# Reviewing a minibinder against a Bacillaceae four-helix bundle protein

The starting design was a 68-residue minibinder that laid two helices against its target, a four-helix bundle protein from Bacillaceae. Every structure and binding outcome here was computed, and none was measured.

Target sequence: MQNKRLYLPDYHNLIVYQKAMDLVDLIKLLKVKLPSKEEQRLWKLVTSIPVRIAYGNSQFYENQKDYSLKMALNSARKVNELLLSISNERAIDQRIFQDLTGITIEICKILSRMINRETK

Starting binder: MTSFTESVRRFLALYAVKERFKKKFENSNDPLLKEVLKDVQDMLDEELDKFKSKNPKIKKLVKEMKKE

Folding the sequences together gives this model.
């Protein structure tokens, strides 16, 4: 008999991590000429999301987990802002843009729910 | 108190993330993506080192994993 709730993996943590890794893959499909610093910032923000989720999941204390998840949420919001800025200034494939913003918004929603549920 | 088994599980989960990022970028010729990978690897290594410094048995496990 499995132990209830105390020992089950956090389903939302797994789902949001997978979506964050999918975002990393989708960013590779964004074929837009960007200034070097802006492209570097985009990649650093995007890769920080799954890293912060994984880092938070490795923490023994809930406040350290919450902090890391809040950092991941902040990065996801900044990715969305940067994607909107790019779409306003550059011609980009609308399907790629919609896929990128869609998955980024989903990540924000899941992270927000995870943070609120833990803080109550 | 956190048990040794739970510490090992969390270490291995984080180590798996490190390896997954390495595989996503290891065949890239783009210098920017190589820099991104290095930054990600450094961040994960910093946290993995905390596990190794706090638990000698994890340090031994890492040696066994590198031995292949």
């Amino acid at each position: 008999m499995q132990n209830k709730r105390l020992y089950l993996p956090d389903y939302h943590n797994l789902i949001v991590y997978q979506k964050a890794m999918d975002l990393v893959d989708l960013i590779k499909l964004l074929k837009v000429k960007l200034p070097s610093k802006e492209e570097q910032r985009l990649w650093k923000l995007v890769t920080s999301i799954p890293v912060r989720i994984a880092y938070g999941n490795s923490q023994f204390y809930e406040n350290q987990k919450d902090y890391s998840l809040k950092m991941a949420l902040n990065s996801a919001r900044k990715v969305n802002e940067l994607l909107l800025s790019i779409s306003n200034e550059r011609a980009i494939d609308q399907r790629i843009f919609q896929d990128l913003t869609g998955i980024t918004i989903e990540i924000c929603k899941i992270l927000s729910r995870m943070i609120n549920r833990e803080t109550k | 108190m956190t048990s040794f088994t739970e510490s090992v599980r969390r270490f291995l989960a984080l180590y798996a993330v490190k390896e997954r990022f390495k595989k996503k970028f290891e065949n890239s010729n783009d210098p920017l993506l190589k820099e991104v990978l290095k930054d990600v690897q450094d961040m994960l290594d910093e946290e993995l080192d905390k596990f190794k410094s706090k638990n000698p048995k994890i340090k031994k496990l890492v040696k066994e994993m590198k031995k292949e």

At one end of the interface, binder Thr2, Ser7, Arg10 and Phe51 gathered around Phe60 in a target loop. In the middle, binder Leu14, Val17, Phe21, Val40, Met43 and Leu44 covered a largely nonpolar surface that included target Met21, Thr47, Val51 and Ala54. At the other end, binder Phe25, Leu33 and Val36 met target Trp43. Binder Lys24 and Asp39 formed salt bridges with target Asp25 and Lys44, respectively.

Each design was compared with the current lead, initially this starting sequence.

## 1. L14Y

L14Y lowered predicted affinity. Leu14, on the binder's first helix, had rested against target Ala54, and the tyrosine version could not be placed reliably. A long, rigid phenol may need more room than this spot offers.

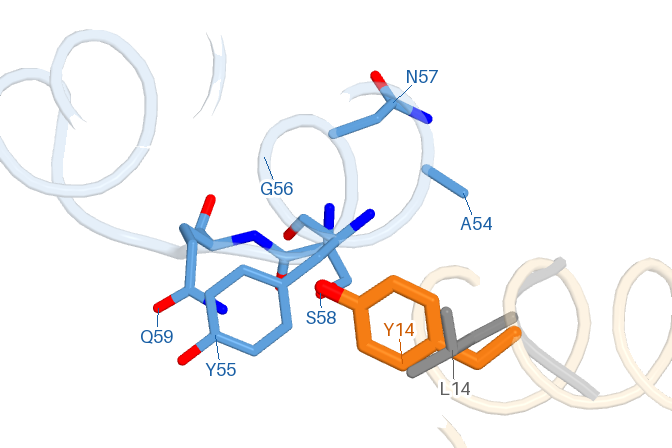
L14Y laid onto the earlier design's pose near target Ala54, Tyr55 and Ser58, with the old side chain gray, the new one orange and target residues blue. The close-ups each come from a single predicted structure, whose polar contacts are dashed; the text follows the consensus of the predictions, so the two can differ.

## 2. L14I

Predicted affinity was lower with L14I, and the binding mode was uncertain. Isoleucine matches leucine in size and hydrophobicity but branches closer to the backbone, which suggests that shape mattered against target Ala54.

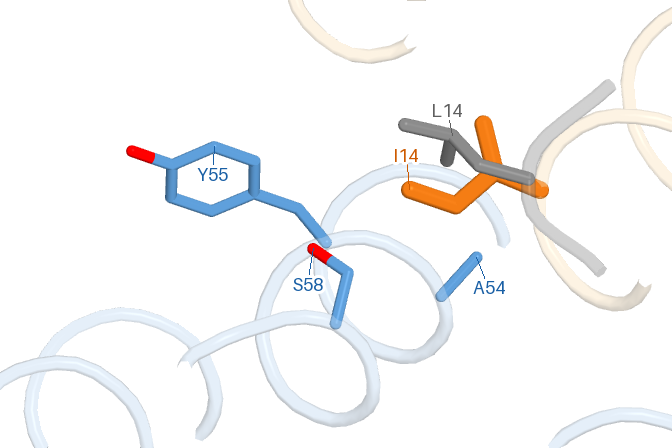
L14I beside target Ala54, Tyr55 and Ser58.

## 3. L14F

The L14F design had lower predicted affinity and no dependable placement. Phenylalanine lacks tyrosine's hydroxyl, so that polar group alone could not explain the earlier loss. Either ring probably fitted poorly against target Ala54.

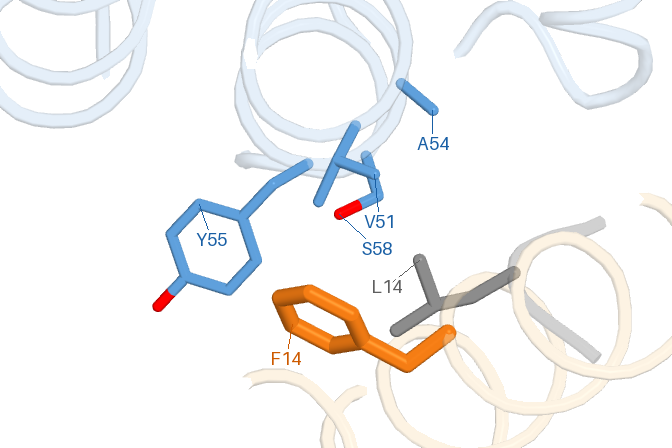
L14F near target Val51, Ala54, Tyr55 and Ser58.

## 4. T2I

T2I left predicted affinity about the same, and the current lead stayed. Thr2, in the binder's N-terminal loop, had touched target Phe60. Isoleucine offers an aromatic ring more nonpolar surface, but the modelled complex was too uncertain to show whether they met.

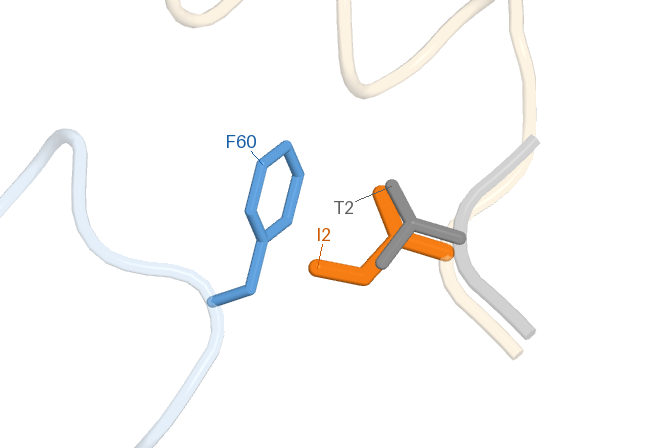
T2I laid onto the earlier design's pose beside target Phe60.

## 5. V36M

With V36M, predicted affinity fell. Val36, on the binder's second helix, had sat against target Trp43 and Thr47. The variant gave no trustworthy arrangement, though a long, flexible methionine may have been hard to accommodate where compact valine fitted.

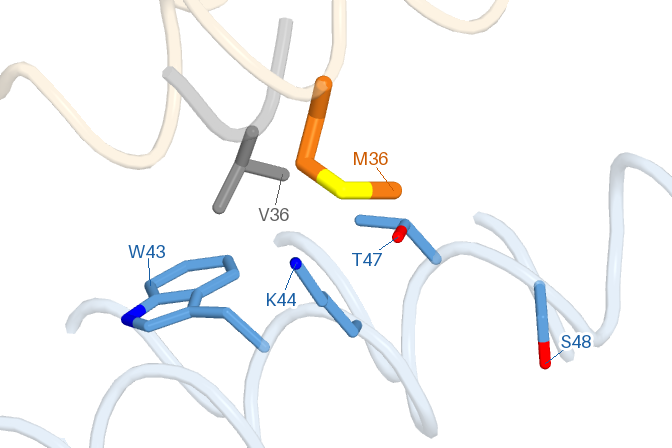
V36M laid onto the earlier design's pose near target Trp43, Lys44 and Thr47.

## 6. L14V

L14V reduced predicted affinity and left the binder's position unresolved. Valine is shorter than leucine and, like isoleucine, branched at the beta carbon. It may have fallen short of target Ala54, and it also favors a helix less.

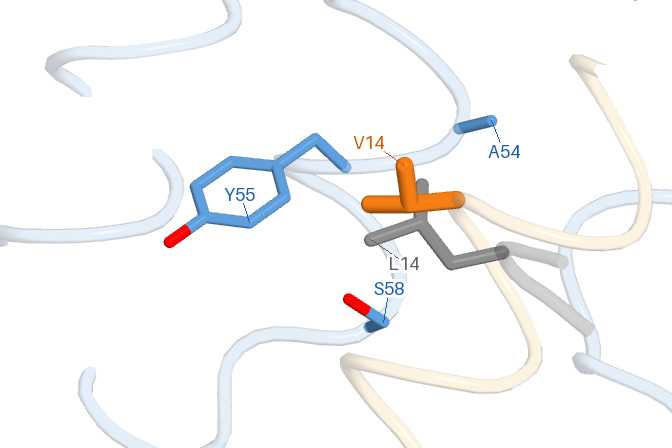
L14V next to target Ala54, Tyr55 and Ser58.

## 7. F25H

Lower predicted affinity followed F25H. Phe25, on the binder's first helix, had lain against target Val24 and Trp43. Histidine keeps a ring but is smaller and more polar, plausibly a poor match for those hydrophobic partners. Its own contacts could not be established.

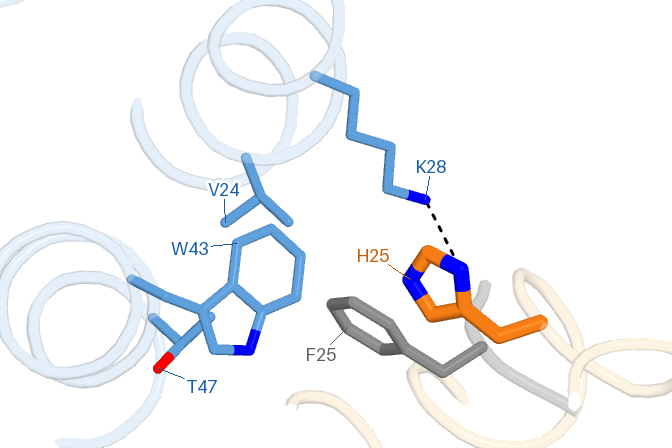
F25H among target Val24, Lys28, Trp43 and Thr47.

## 8. V40F

The V40F substitution lowered predicted affinity. Val40, on the binder's second helix, had touched target Thr47 near the middle of the interface. No reliable complex emerged, perhaps because a bulky ring held the helices apart.

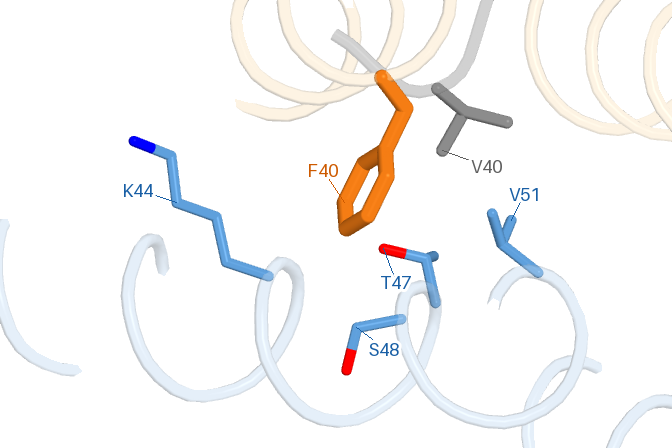
V40F facing target Lys44, Thr47, Ser48 and Val51.

## 9. S7D

Predicted affinity was essentially unchanged by S7D, which was not carried forward. Aspartate on the binder's first helix touched target Phe60 as serine had, and binder Lys54 also reached that ring. The position apparently tolerated a small acidic side chain without benefiting from it.

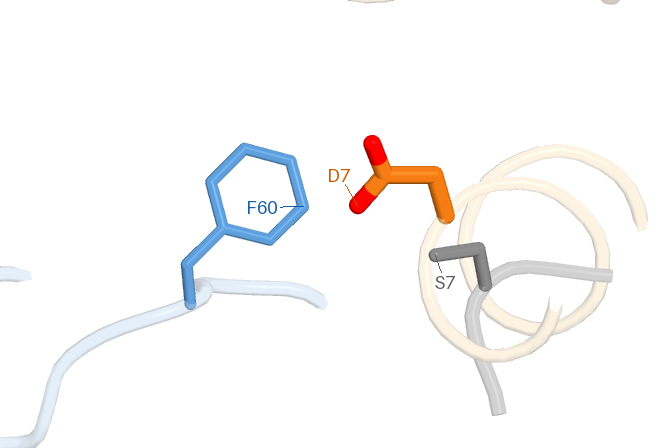
S7D beside target Phe60.

## 10. L32D

L32D gave lower predicted affinity. Leu32, early in the binder's second helix, had leaned on target Glu39 and Gln40. Aspartate removes nonpolar surface and would put negative charge near that glutamate. Either could have hurt, but the structure was too uncertain to tell.

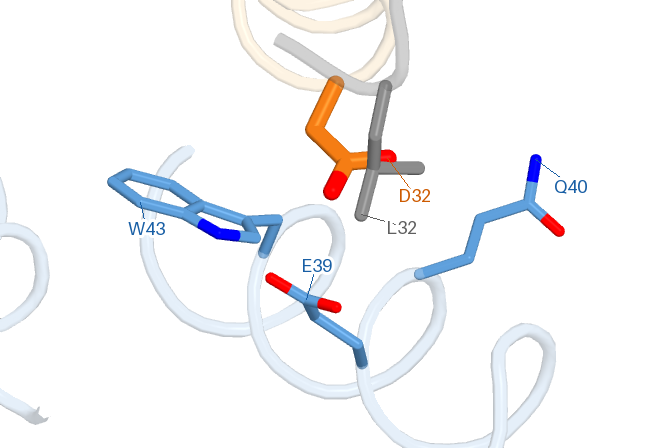
L32D laid onto the earlier design's pose near target Glu39, Gln40 and Trp43.

## 11. L14A

Predicted affinity dropped with L14A, and the docking was again doubtful. Alanine suits a helix well, so helix stability alone was an unlikely explanation for the losses here. With larger, smaller and differently branched replacements all faring worse, leucine's particular fit against target Ala54 seemed to matter.

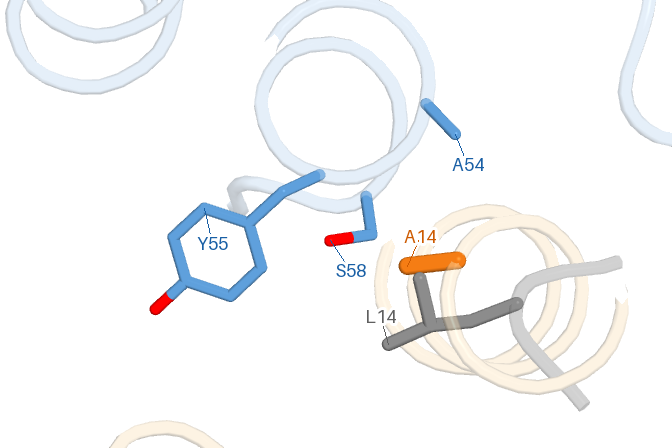
L14A opposite target Ala54, Tyr55 and Ser58.

## 12. R10E

The R10E design came out lower in predicted affinity. Arg10, on the binder's first helix, had lain along target Ser58 and Phe60 and hydrogen-bonded to the backbone of target Gln59. Glutamate is shorter and cannot donate hydrogen bonds to backbone carbonyls, which may explain why no convincing placement was found.

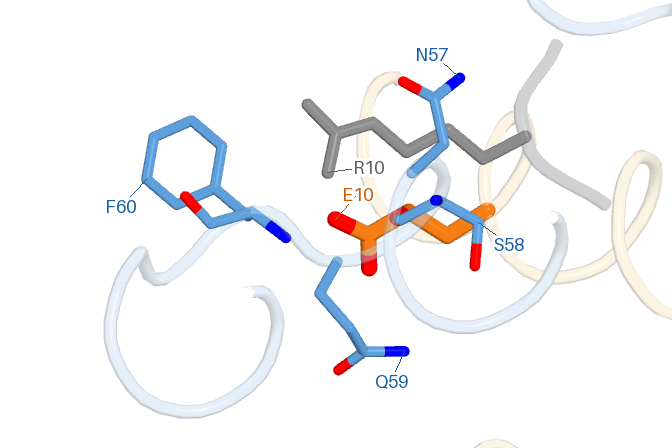
R10E near target Asn57, Ser58, Gln59 and Phe60.

## 13. L32F

L32F also lowered predicted affinity, leaving the complex poorly defined. Since a nonpolar ring fared worse as aspartate had, charge could not be the whole explanation at this position. Leucine's size and shape probably suited the aliphatic parts of target Glu39 and Gln40.

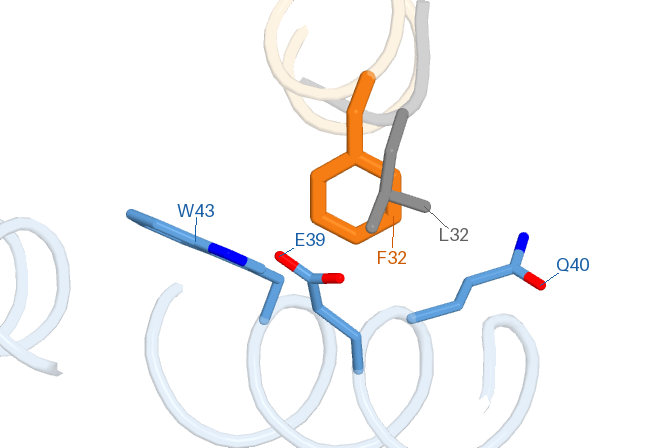
L32F alongside target Glu39, Gln40 and Trp43.

## 14. E47Y

E47Y made predicted affinity far higher, and this design became the current lead. Glu47, on the binder's second helix, had touched target Tyr55 and hydrogen-bonded to it and to target Gln59. Tyrosine gave up those bonds and settled against target Val51 and Tyr55, while binder Lys54 took up a hydrogen bond to Gln59.

The ring probably helped by extending the hydrophobic center and sparing a carboxylate the cost of partial burial. The gain came despite the loss of binder Val17's contact with target Ala54 and binder Glu35's hydrogen bond to target Gln40.

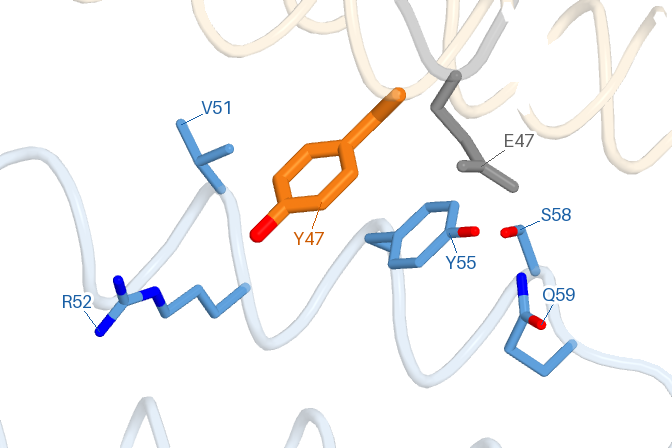
E47Y with target Val51, Arg52, Tyr55, Ser58 and Gln59.

## 15. R20Q

Predicted affinity was higher with R20Q, which joined E47Y in the current lead. Arg20, on the binder's first helix, had only grazed target Tyr17 and Met21. Glutamine rested against both and hydrogen-bonded to Tyr17, suggesting that a shorter, neutral amide suited this partly polar edge. Elsewhere, binder Arg10 gained contact with target Pro9, and binder Lys24 nestled against its salt-bridge partner, target Asp25.

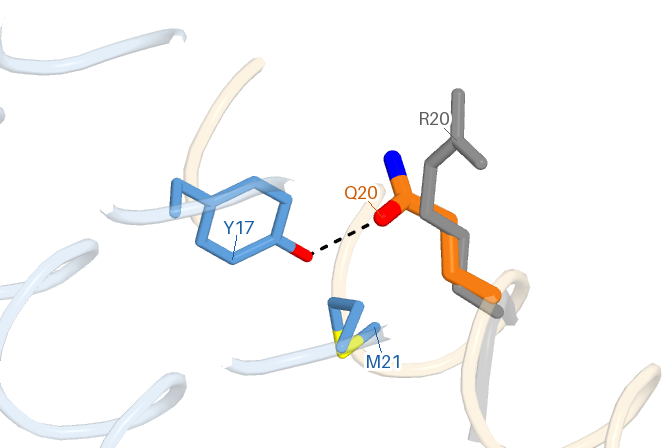
R20Q beside target Tyr17 and Met21.

## 16. L33Y

With L33Y, predicted affinity was far lower, so the current lead stood. Leu33, on the binder's second helix, had sat against target Trp43. Tyrosine kept that contact and reached target Lys28, but the binder moved, gaining a salt bridge from its Asp30 to Lys28 and a contact from its Val17 to target Val51.

At the opposite end, binder Arg10 lost target Pro9, Phe60 and its hydrogen bond to the Tyr7 backbone. The larger ring may have levered the binder out of position, trading local gains for a distant anchor.

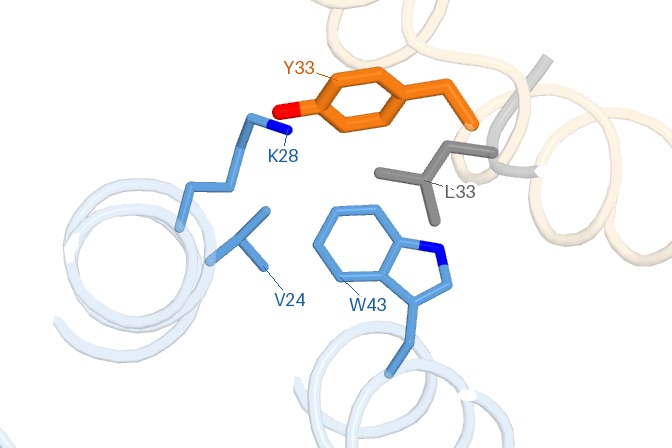
L33Y near target Val24, Lys28 and Trp43, with the old binder laid onto the new pose.

## 17. R10T

R10T sharply lowered predicted affinity and was not kept. In the current lead, binder Arg10 had bridged the backbones of target Tyr7 and Gln59 while touching target Pro9, Ser58 and Phe60. Threonine hydrogen-bonded to target Ser58 and Gln59 and touched Tyr55, but no longer spanned both loops.

The binder repositioned, and its Glu6 and Arg9 found new bonds to the target backbone. However, binder Ser7, Leu14 and Phe21 lost target Phe60, Ala54 and Val51, respectively. Together with R10E, this suggested that arginine's reach and hydrogen-bond donors helped hold the whole interface in register.

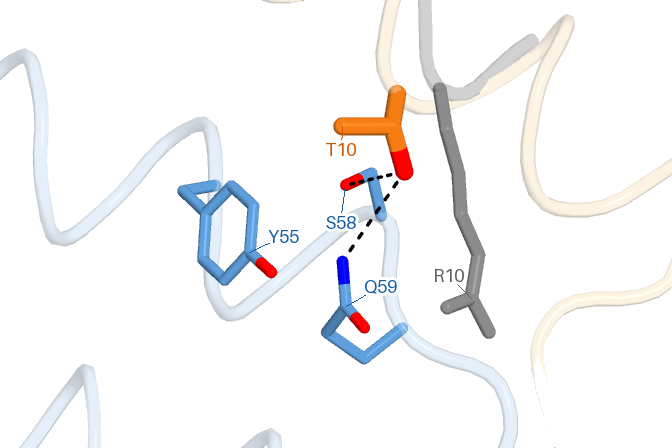
R10T near target Tyr55, Ser58 and Gln59, with the old binder laid onto the new pose.

## The best design

The best design carried E47Y and R20Q. Its interface was modelled confidently, and its predicted affinity was far higher than the start's.

Final binder: MTSFTESVRRFLALYAVKEQFKKKFENSNDPLLKEVLKDVQDMLDEYLDKFKSKNPKIKKLVKEMKKE

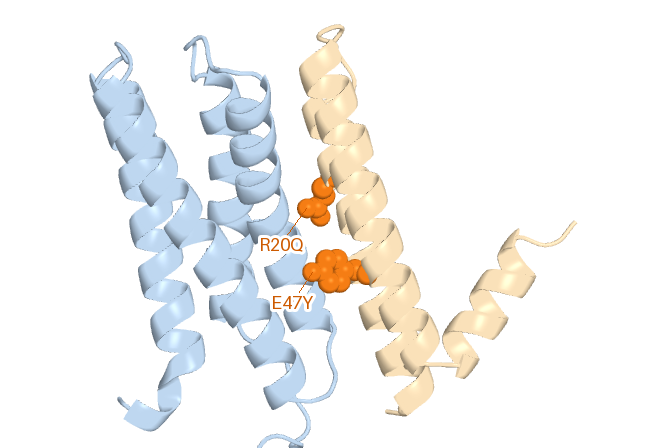
The whole final complex, with the target pale blue, the binder pale orange and the E47Y and R20Q side chains as orange spheres.

## What this target wants from a binder

The predictions favored a closely fitted hydrophobic center. Binder position 47 did best with tyrosine against target Val51 and Tyr55, while position 14 preferred leucine against target Ala54 to every replacement tried. Toward target Trp43 and its neighbors, the preferred binder residues were Phe25, Leu32, Leu33 and the compact Val36 and Val40. Binder Phe21, Met43 and Leu44 also covered target Val51, though none was varied.

At the edges, the predictions favored polar side chains of suitable length: arginine at binder position 10 to span the target loops at Tyr7 and Gln59, and glutamine at position 20 to meet target Tyr17. Binder Lys24 paired with target Asp25, and binder Lys54 bonded to target Tyr55 and Gln59, although neither lysine was tested. The substitutions at binder positions 2 and 7 made little difference.

The changes to avoid, by these predictions, were extra bulk at binder positions 14, 32, 33, 36 and 40, smaller or reshaped side chains at 14, polar replacements at 25 and 32, and shorter residues at 10. Many of those variants lacked a reliable structure, so the preferences are firmer than their explanations. New contacts were worth having only when the rest of the binder stayed well seated.